# Fitting a helical minibinder to a glutaredoxin domain

A surface that mixes methionines, aromatic rings and charged side chains poses a chemical problem: a binder has to cover the nonpolar groups while leaving the polar ones with either water or a partner. That was the situation at this site on a glutaredoxin domain-containing protein from Alphaproteobacteria. All structures and outcomes here were computed, and none was confirmed by experiment.

Target sequence: MLKQKDILYVKGGCPFSYKFLIYLNETNHLSDFEVKVAHADEDSYEEIANYLKAKTNSSPSFPTVETTGGEFKSGSDELIQEYSDIYKIPRENIKMIDYWEANMMPRMRNVMKQLREANAKLSDV

Starting minibinder, 87 residues: GEERQRRVARRFVAEVDLYIDFFLDEIEEAGDGITQKEKEEEYALLSYYLNRHLQQFAAVHNLTPKTVAELRKVVEEKLADVKRKLQ

Here is the predicted structure of the unmutated complex.
């Protein structure tokens, strides 16, 4: 029988979701989670977003962890801090997060903004 | 299915191309402010990052070993191109 895992909800293309994924992968704890990816151009986004709204009574946030005990926790920095305390591996040890924050996140966020604006323009007649 | 593997693989390649573009833009913006040794250090980080991204992406999307091997070869080819551009 499969052991129940905590569920990690991430949004495709989200730099904050990816930051937490880096932390989990670089600490070798990614496999502790069942990862569900919400892609904005697929039905999975609406399904996940509606589920999170119903469970948390708030706008969907990514990344979000649902524990096996039914607790919902959000925020990439908050999650990294919490799991760094649990795993005893400080965020400061994870140079890939430094790389992501300094070199990739600003440009990724700008590209995502441009894509949202272009898609809104194409949908707007 | 094999169609899903191809669709997901195309997403991965698009992400790699985007990350490489970000890297090259950062090097260009640094201009004379970055030494060749520093470029080599940044390249090593990019190389490590892209290989970790493949491993992570494969786990998240349940890629087959065959698809992973194909994508690893693509990453290696693209990184070789980046290295040539840094000379």
């Amino acid at each position: 029988m499969l052991k129940q895992k905590d569920i990690l909800y991430v949004k495709g293309g989200c730099p904050f979701s990816y930051k937490f994924l880096i932390y989990l992968n670089e600490t070798n704890h990614l496999s502790d989670f069942e990862v569900k990816v919400a892609h904005a151009d697929e039905d999975s986004y609406e399904e996940i977003a509606n589920y999170l709204k119903a469970k948390t009574n708030s706008s969907p946030s990514f990344p979000t962890v649902e524990t096996t005990g039914g607790e919902f926790k959000s925020g990439s920095d908050e999650l990294i801090q919490e799991y760094s305390d649990i795993y005893k591996i400080p965020r400061e040890n994870i140079k890939m997060i430094d790389y992501w924050e300094a070199n990739m996140m600003p440009r990724m966020r700008n590209v995502m903004k441009q894509l949202r604006e272009a898609n809104a323009k194409l949908s707007d007649v | 299915g094999e169609e899903r593997q191809r669709r997901v693989a195309r997403r991965f390649v698009a992400e790699v191309d985007l990350y490489i573009d970000f890297f090259l833009d950062e090097i260009e913006e640094a201009g004379d402010g970055i030494t060749q040794k520093e470029k080599e250090e940044e390249y090593a980080l990019l190389s490590y990052y892209l290989n970790r991204h493949l491993q992570q992406f494969a786990a998240v999307h349940n890629l087959t070993p065959k698809t992973v091997a194909e994508l690893r070869k693509v990453v290696e080819e693209k990184l070789a191109d980046v290295k040539r551009k840094l000379q």

The binder's first helix lay against the target from Trp100 to Val111 and also reached the loop around His39. Its second helix crossed target Met96, Tyr99 and the stretch from Tyr18 to Glu26, continuing to Val35 and Val37. Each variant carried one substitution and was compared with the parent sequence, meaning the best design up to that point.

## The two helices and their margins

Y48I replaced a tyrosine on the binder's second helix that hydrogen-bonded to target Glu26 and rested against target Met96. Compared with the parent sequence, it produced looser predicted binding. The variant could not be placed reliably on the target, so I can only infer that this parent depended on the tyrosine's reach or its hydroxyl.

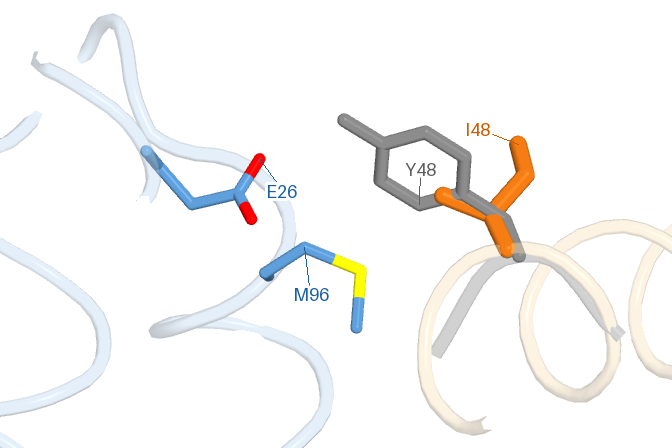
Y48I, laid onto the parent's pose near target Glu26 and Met96, with the old side chain gray, the new one orange and target residues blue. The close-ups each come from a single predicted structure, whose polar contacts are dashed; the text follows the consensus of the predictions, so the two can differ.

D25E lengthened an aspartate on the binder's first helix that only grazed target Arg107. Predicted binding was on par with that of the parent. The glutamate formed a salt bridge with Arg107, but such pairs often gain little when water competes for both charges.

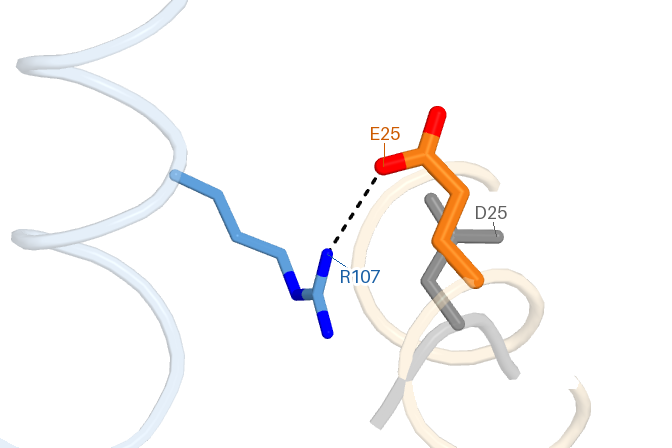
D25E beside target Arg107.

V8L enlarged a first-helix valine that had no persistent contact with the target. It left computed binding about where it was. Leucine made no lasting contact either, which probably explains the indifference.

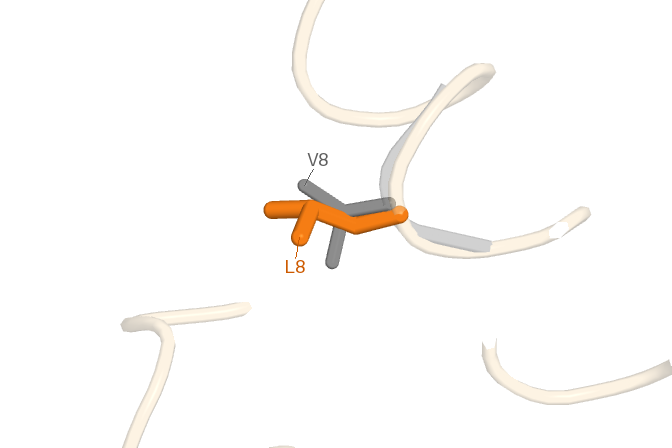
V8L, with no target residue close enough to be drawn.

Y19R put arginine in place of a first-helix tyrosine that lay against target Trp100, Met104 and Met108. I'd call it a predicted loser for binding. No dependable model of the complex emerged, but a charged group would presumably be a poor replacement for a ring among these nonpolar side chains.

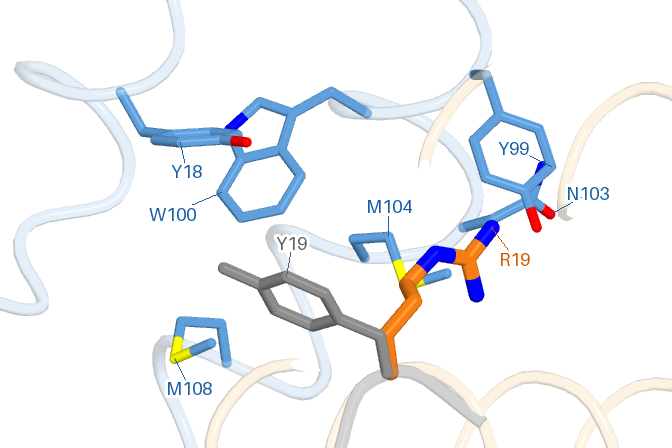
Y19R, laid onto the parent's pose among target Tyr18, Tyr99, Trp100, Asn103, Met104 and Met108.

E42N removed the charge from binder Glu42, a second-helix residue without a steady partner on the target. It produced roughly equivalent predicted binding. The asparagine found no partner either, and the hydrogen bond from binder Gln55 to target Asn25 disappeared at no evident cost.

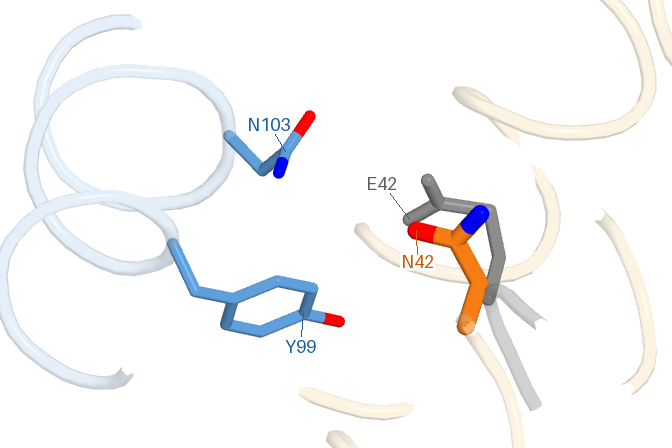
E42N near target Tyr99 and Asn103.

## The aromatic center and its flanks

Y49F took the hydroxyl off binder Tyr49, which projected from the second helix among target Tyr18, Met96, Tyr99 and Trp100. Predicted binding was far better than that of the parent, and this variant became the parent sequence. Phenylalanine kept all those neighbors and added target Met104. The hydroxyl had shown no hydrogen bond to the target, so removing it probably spared the cost of burying an unpaired polar group and let the ring settle more snugly.

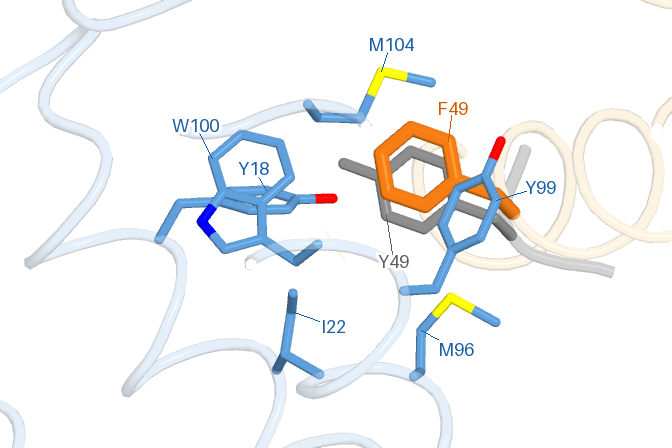
Y49F among target Tyr18, Ile22, Met96, Tyr99, Trp100 and Met104.

E26I exchanged the binder's Glu26, salt-bridged from the first helix to target Arg107, for a branched hydrocarbon. It left modelled binding essentially unchanged. Isoleucine leaned against target Asn103 and Arg107, and that packing may have offset the lost ion pair.

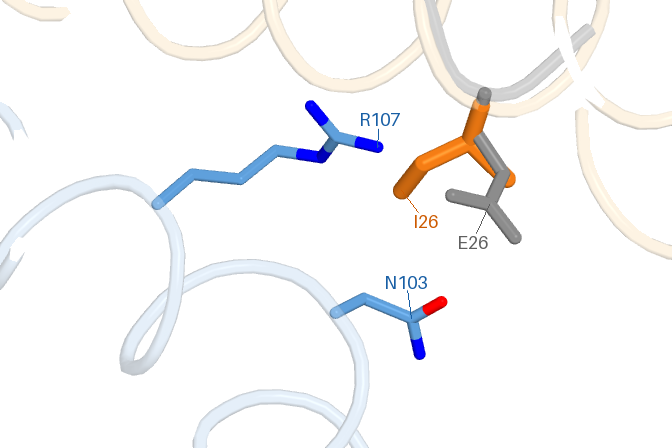
E26I beside target Asn103 and Arg107.

Y48I was then made in the Phe49 parent, where binder Tyr48 still engaged target Glu26 and Met96. I'd call it neutral for predicted binding. Isoleucine retained the Met96 contact, although the hydrogen bond to target Glu26 went, as did that between binder Gln55 and target Asn25. Since the same substitution had hurt earlier, Phe49 seems to have secured the interface enough to make its neighbor less critical.

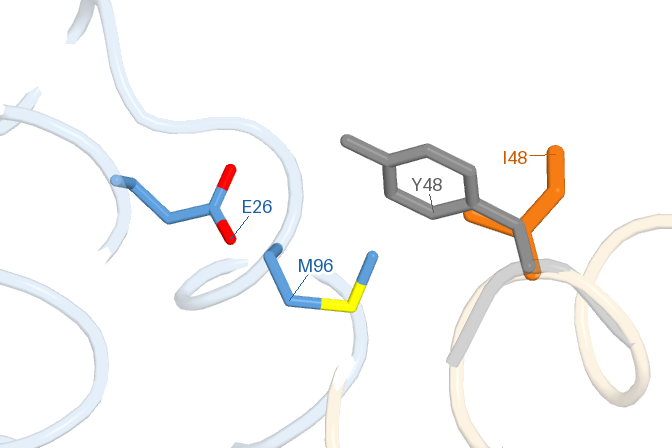
Y48I beside target Glu26 and Met96.

## Along the helices, from the loop edge to the methionine patch

A59Y placed a large ring toward the end of the binder's second helix, where alanine had just brushed target Leu30. It produced tighter predicted binding and was carried forward with Phe49. The tyrosine lay against target Leu30 and Ser31 and hydrogen-bonded to the backbone of target Phe33. Elsewhere, binder Tyr48 gained packing against target Glu26, and binder Arg52 a hydrogen bond to the backbone of target Asn25. The ring likely filled unused space, and here a tyrosine had a polar partner within reach.

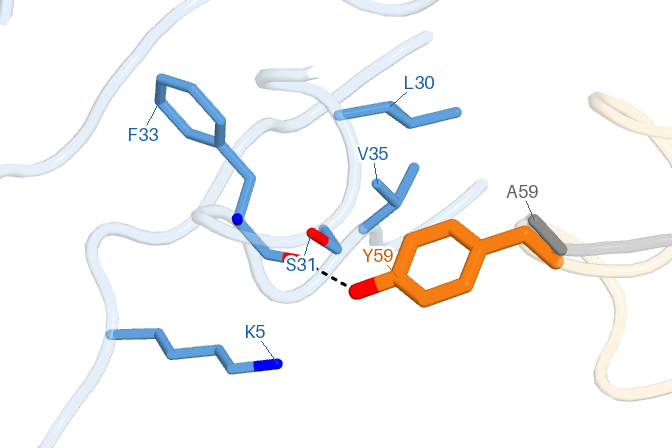
A59Y with target Lys5, Leu30, Ser31, Phe33 and Val35.

A14G removed the methyl group from a first-helix alanine that made no regular contact with the target. Computed binding was level with the parent's. Glycine also stayed clear of the target, and any loosening of the helix was apparently too small to matter.

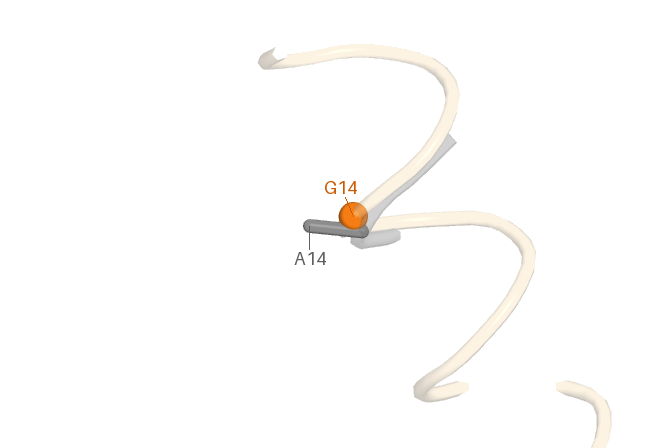
A14G, with no target residue near enough to be drawn.

F22D introduced a short acid where a first-helix phenylalanine had spread across target Met104, Arg107, Met108 and Val111. It shifted predicted binding sharply for the worse. Aspartate touched Arg107 and formed a salt bridge with it, and binder Glu26 gained packing there too, but position 22 lost the methionines and the valine. An ion pair was evidently poor compensation for uncovering that nonpolar patch.

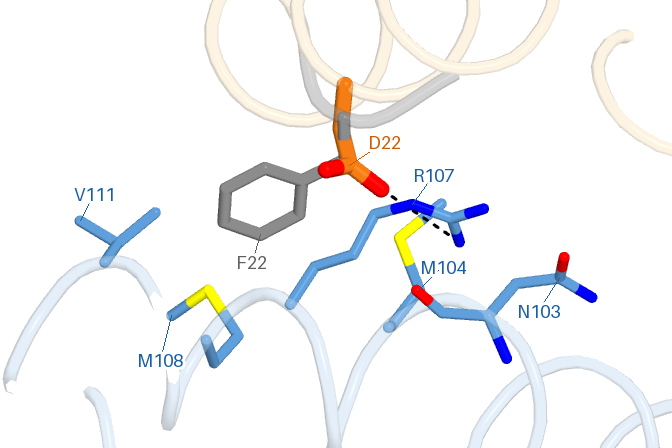
F22D with target Asn103, Met104, Arg107, Met108 and Val111.

V60W put an indole in place of the second-helix valine that sat against target Val35. I'd call this a heavy loser for predicted binding. The complex had no trustworthy arrangement from which to read contacts, though my guess is that tryptophan was too bulky for the space beside the target strand.

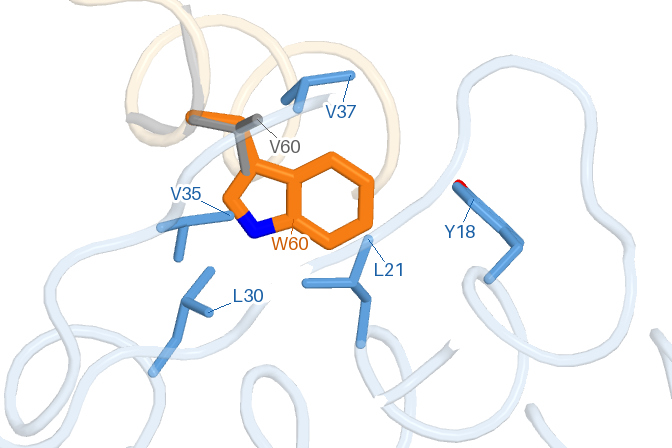
V60W, laid onto the parent's pose near target Tyr18, Leu21, Leu30, Val35 and Val37.

## The charged rim

E29R reversed the charge of a first-helix glutamate that paired with target Arg107. It produced about the same predicted binding as the parent. The new arginine sat close to Arg107 despite their like charges, suggesting that solvent screened this position and that the original bridge was worth little.

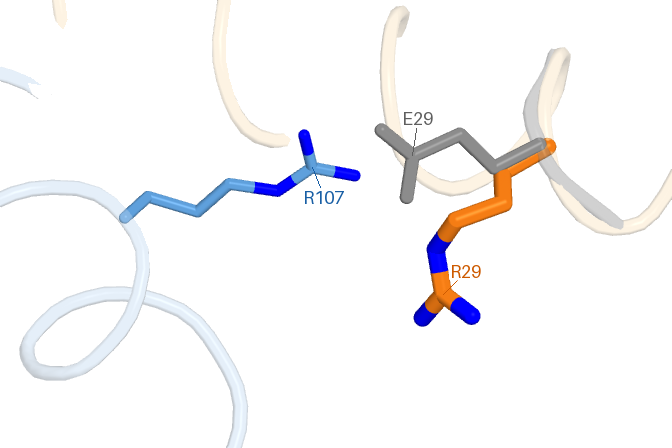
E29R beside target Arg107.

R52P replaced a second-helix arginine that formed a salt bridge with target Glu26 and a hydrogen bond with the backbone of target Asn25. Predicted binding was far worse than the parent's. Both interactions vanished, although the proline's backbone hydrogen-bonded to Asn25. Binder Tyr48 also lost its packing against target Glu26, binder Phe49 its contact with target Met104, and binder Gln55 its hydrogen bond to target Asn25. Such widespread losses suggest that proline distorted the helix, so the arginine's own contribution remained uncertain.

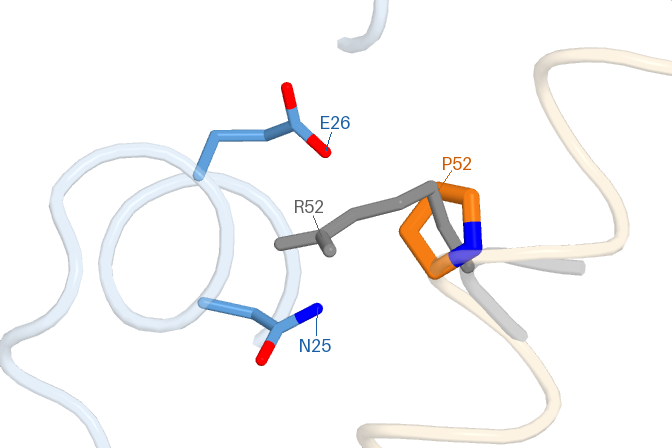
R52P beside target Asn25 and Glu26.

E42W returned to binder Glu42, which in this parent skimmed target Tyr99 and Asn103. It shifted computed binding unfavorably. Tryptophan established no consistent contact with the target, and the contacts do not explain why it cost something when asparagine had not.

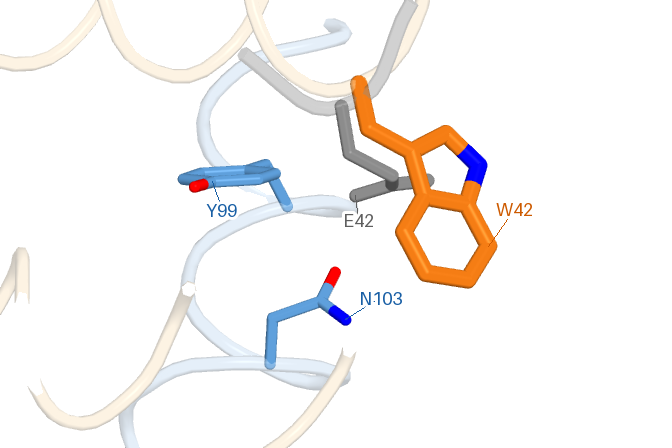
E42W near target Tyr99 and Asn103.

## The face around target Leu21

Q56I substituted isoleucine for a second-helix glutamine lying against target Tyr18, Leu21 and Asn25. I'd call it a winner for predicted binding, and it joined Phe49 and Tyr59 in the parent sequence. Isoleucine held the same neighbors and also reached target Ile22 and Leu30. The glutamine had shown no hydrogen bond across the interface, so a hydrocarbon probably matched this largely nonpolar surface better than an amide.

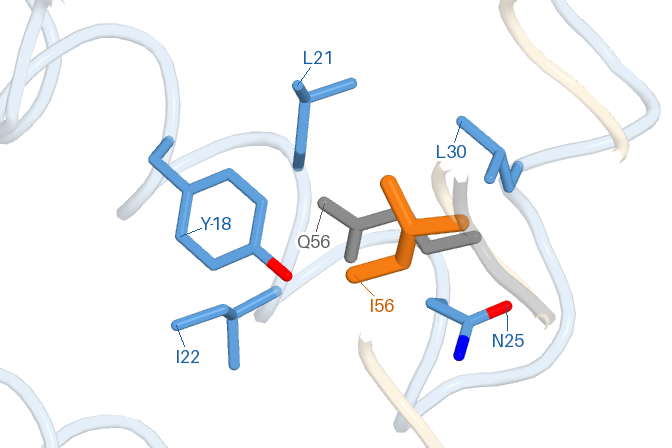
Q56I among target Tyr18, Leu21, Ile22, Asn25 and Leu30.

## Polar positions on the first helix

R11P removed a binder arginine that lay against target His39, hydrogen-bonded to it and paired with target Glu42. It left predicted binding about where it was. Proline kept no steady hold on the target, implying that these loop contacts contributed little. Its position, early in the first helix and away from the aromatic center, may explain why it was tolerated better than Pro52.

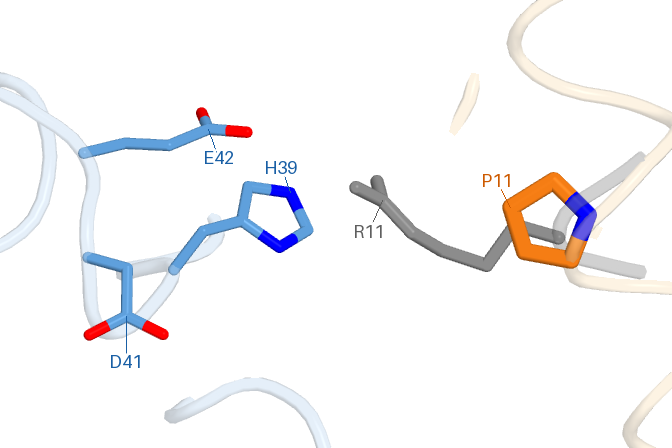
R11P near target His39, Asp41 and Glu42.

D25N neutralized binder Asp25, which still lay at the fringe of target Arg107. Modelled binding was comparable to the parent's. Asparagine made the same glancing contact, and together with D25E this suggested that neither charge nor a little extra length mattered much here.

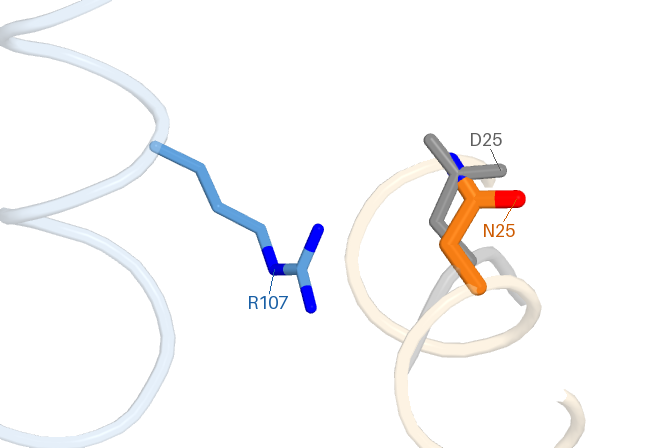
D25N beside target Arg107.

## The whole interface

The best design combined Y49F, Q56I and A59Y. It was predicted to bind far better than the starting sequence, and its interface was modelled with confidence. In that complex, binder Tyr59 also hydrogen-bonded to target Lys5 and touched target Val35.

Best sequence: GEERQRRVARRFVAEVDLYIDFFLDEIEEAGDGITQKEKEEEYALLSYFLNRHLQIFAYVHNLTPKTVAELRKVVEEKLADVKRKLQ

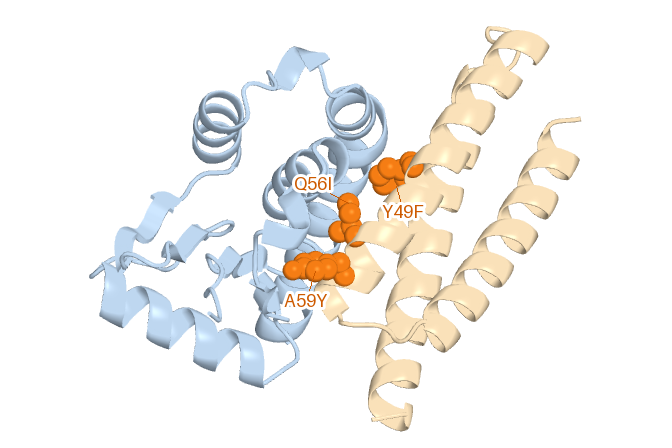
The whole final complex, with the target pale blue, the binder pale orange and the side chains changed by Y49F, Q56I and A59Y as orange spheres.

The predictions favored an interface carried by well-fitted nonpolar side chains. On the binder's second helix, that meant phenylalanine at 49 for the target's aromatic and methionine cluster, isoleucine at 56 for the face around target Leu21, and tyrosine at 59, where both ring and hydroxyl could find partners. Compact valine was preferred to tryptophan at 60, while tyrosine outperformed isoleucine at 48 only before Phe49 was present. On the first helix, aromatic rings at 19 and 22 were favored for covering target Met104 and Met108.

The polar binder positions 11, 25, 26 and 29 each tolerated the changes tried, and making or breaking a single salt bridge there had little computed effect. The predictions argued against putting a charge at 19 or 22, an unpaired hydroxyl at 49, tryptophan at 42 or 60, or proline at 52, in the middle of the second helix's binding face.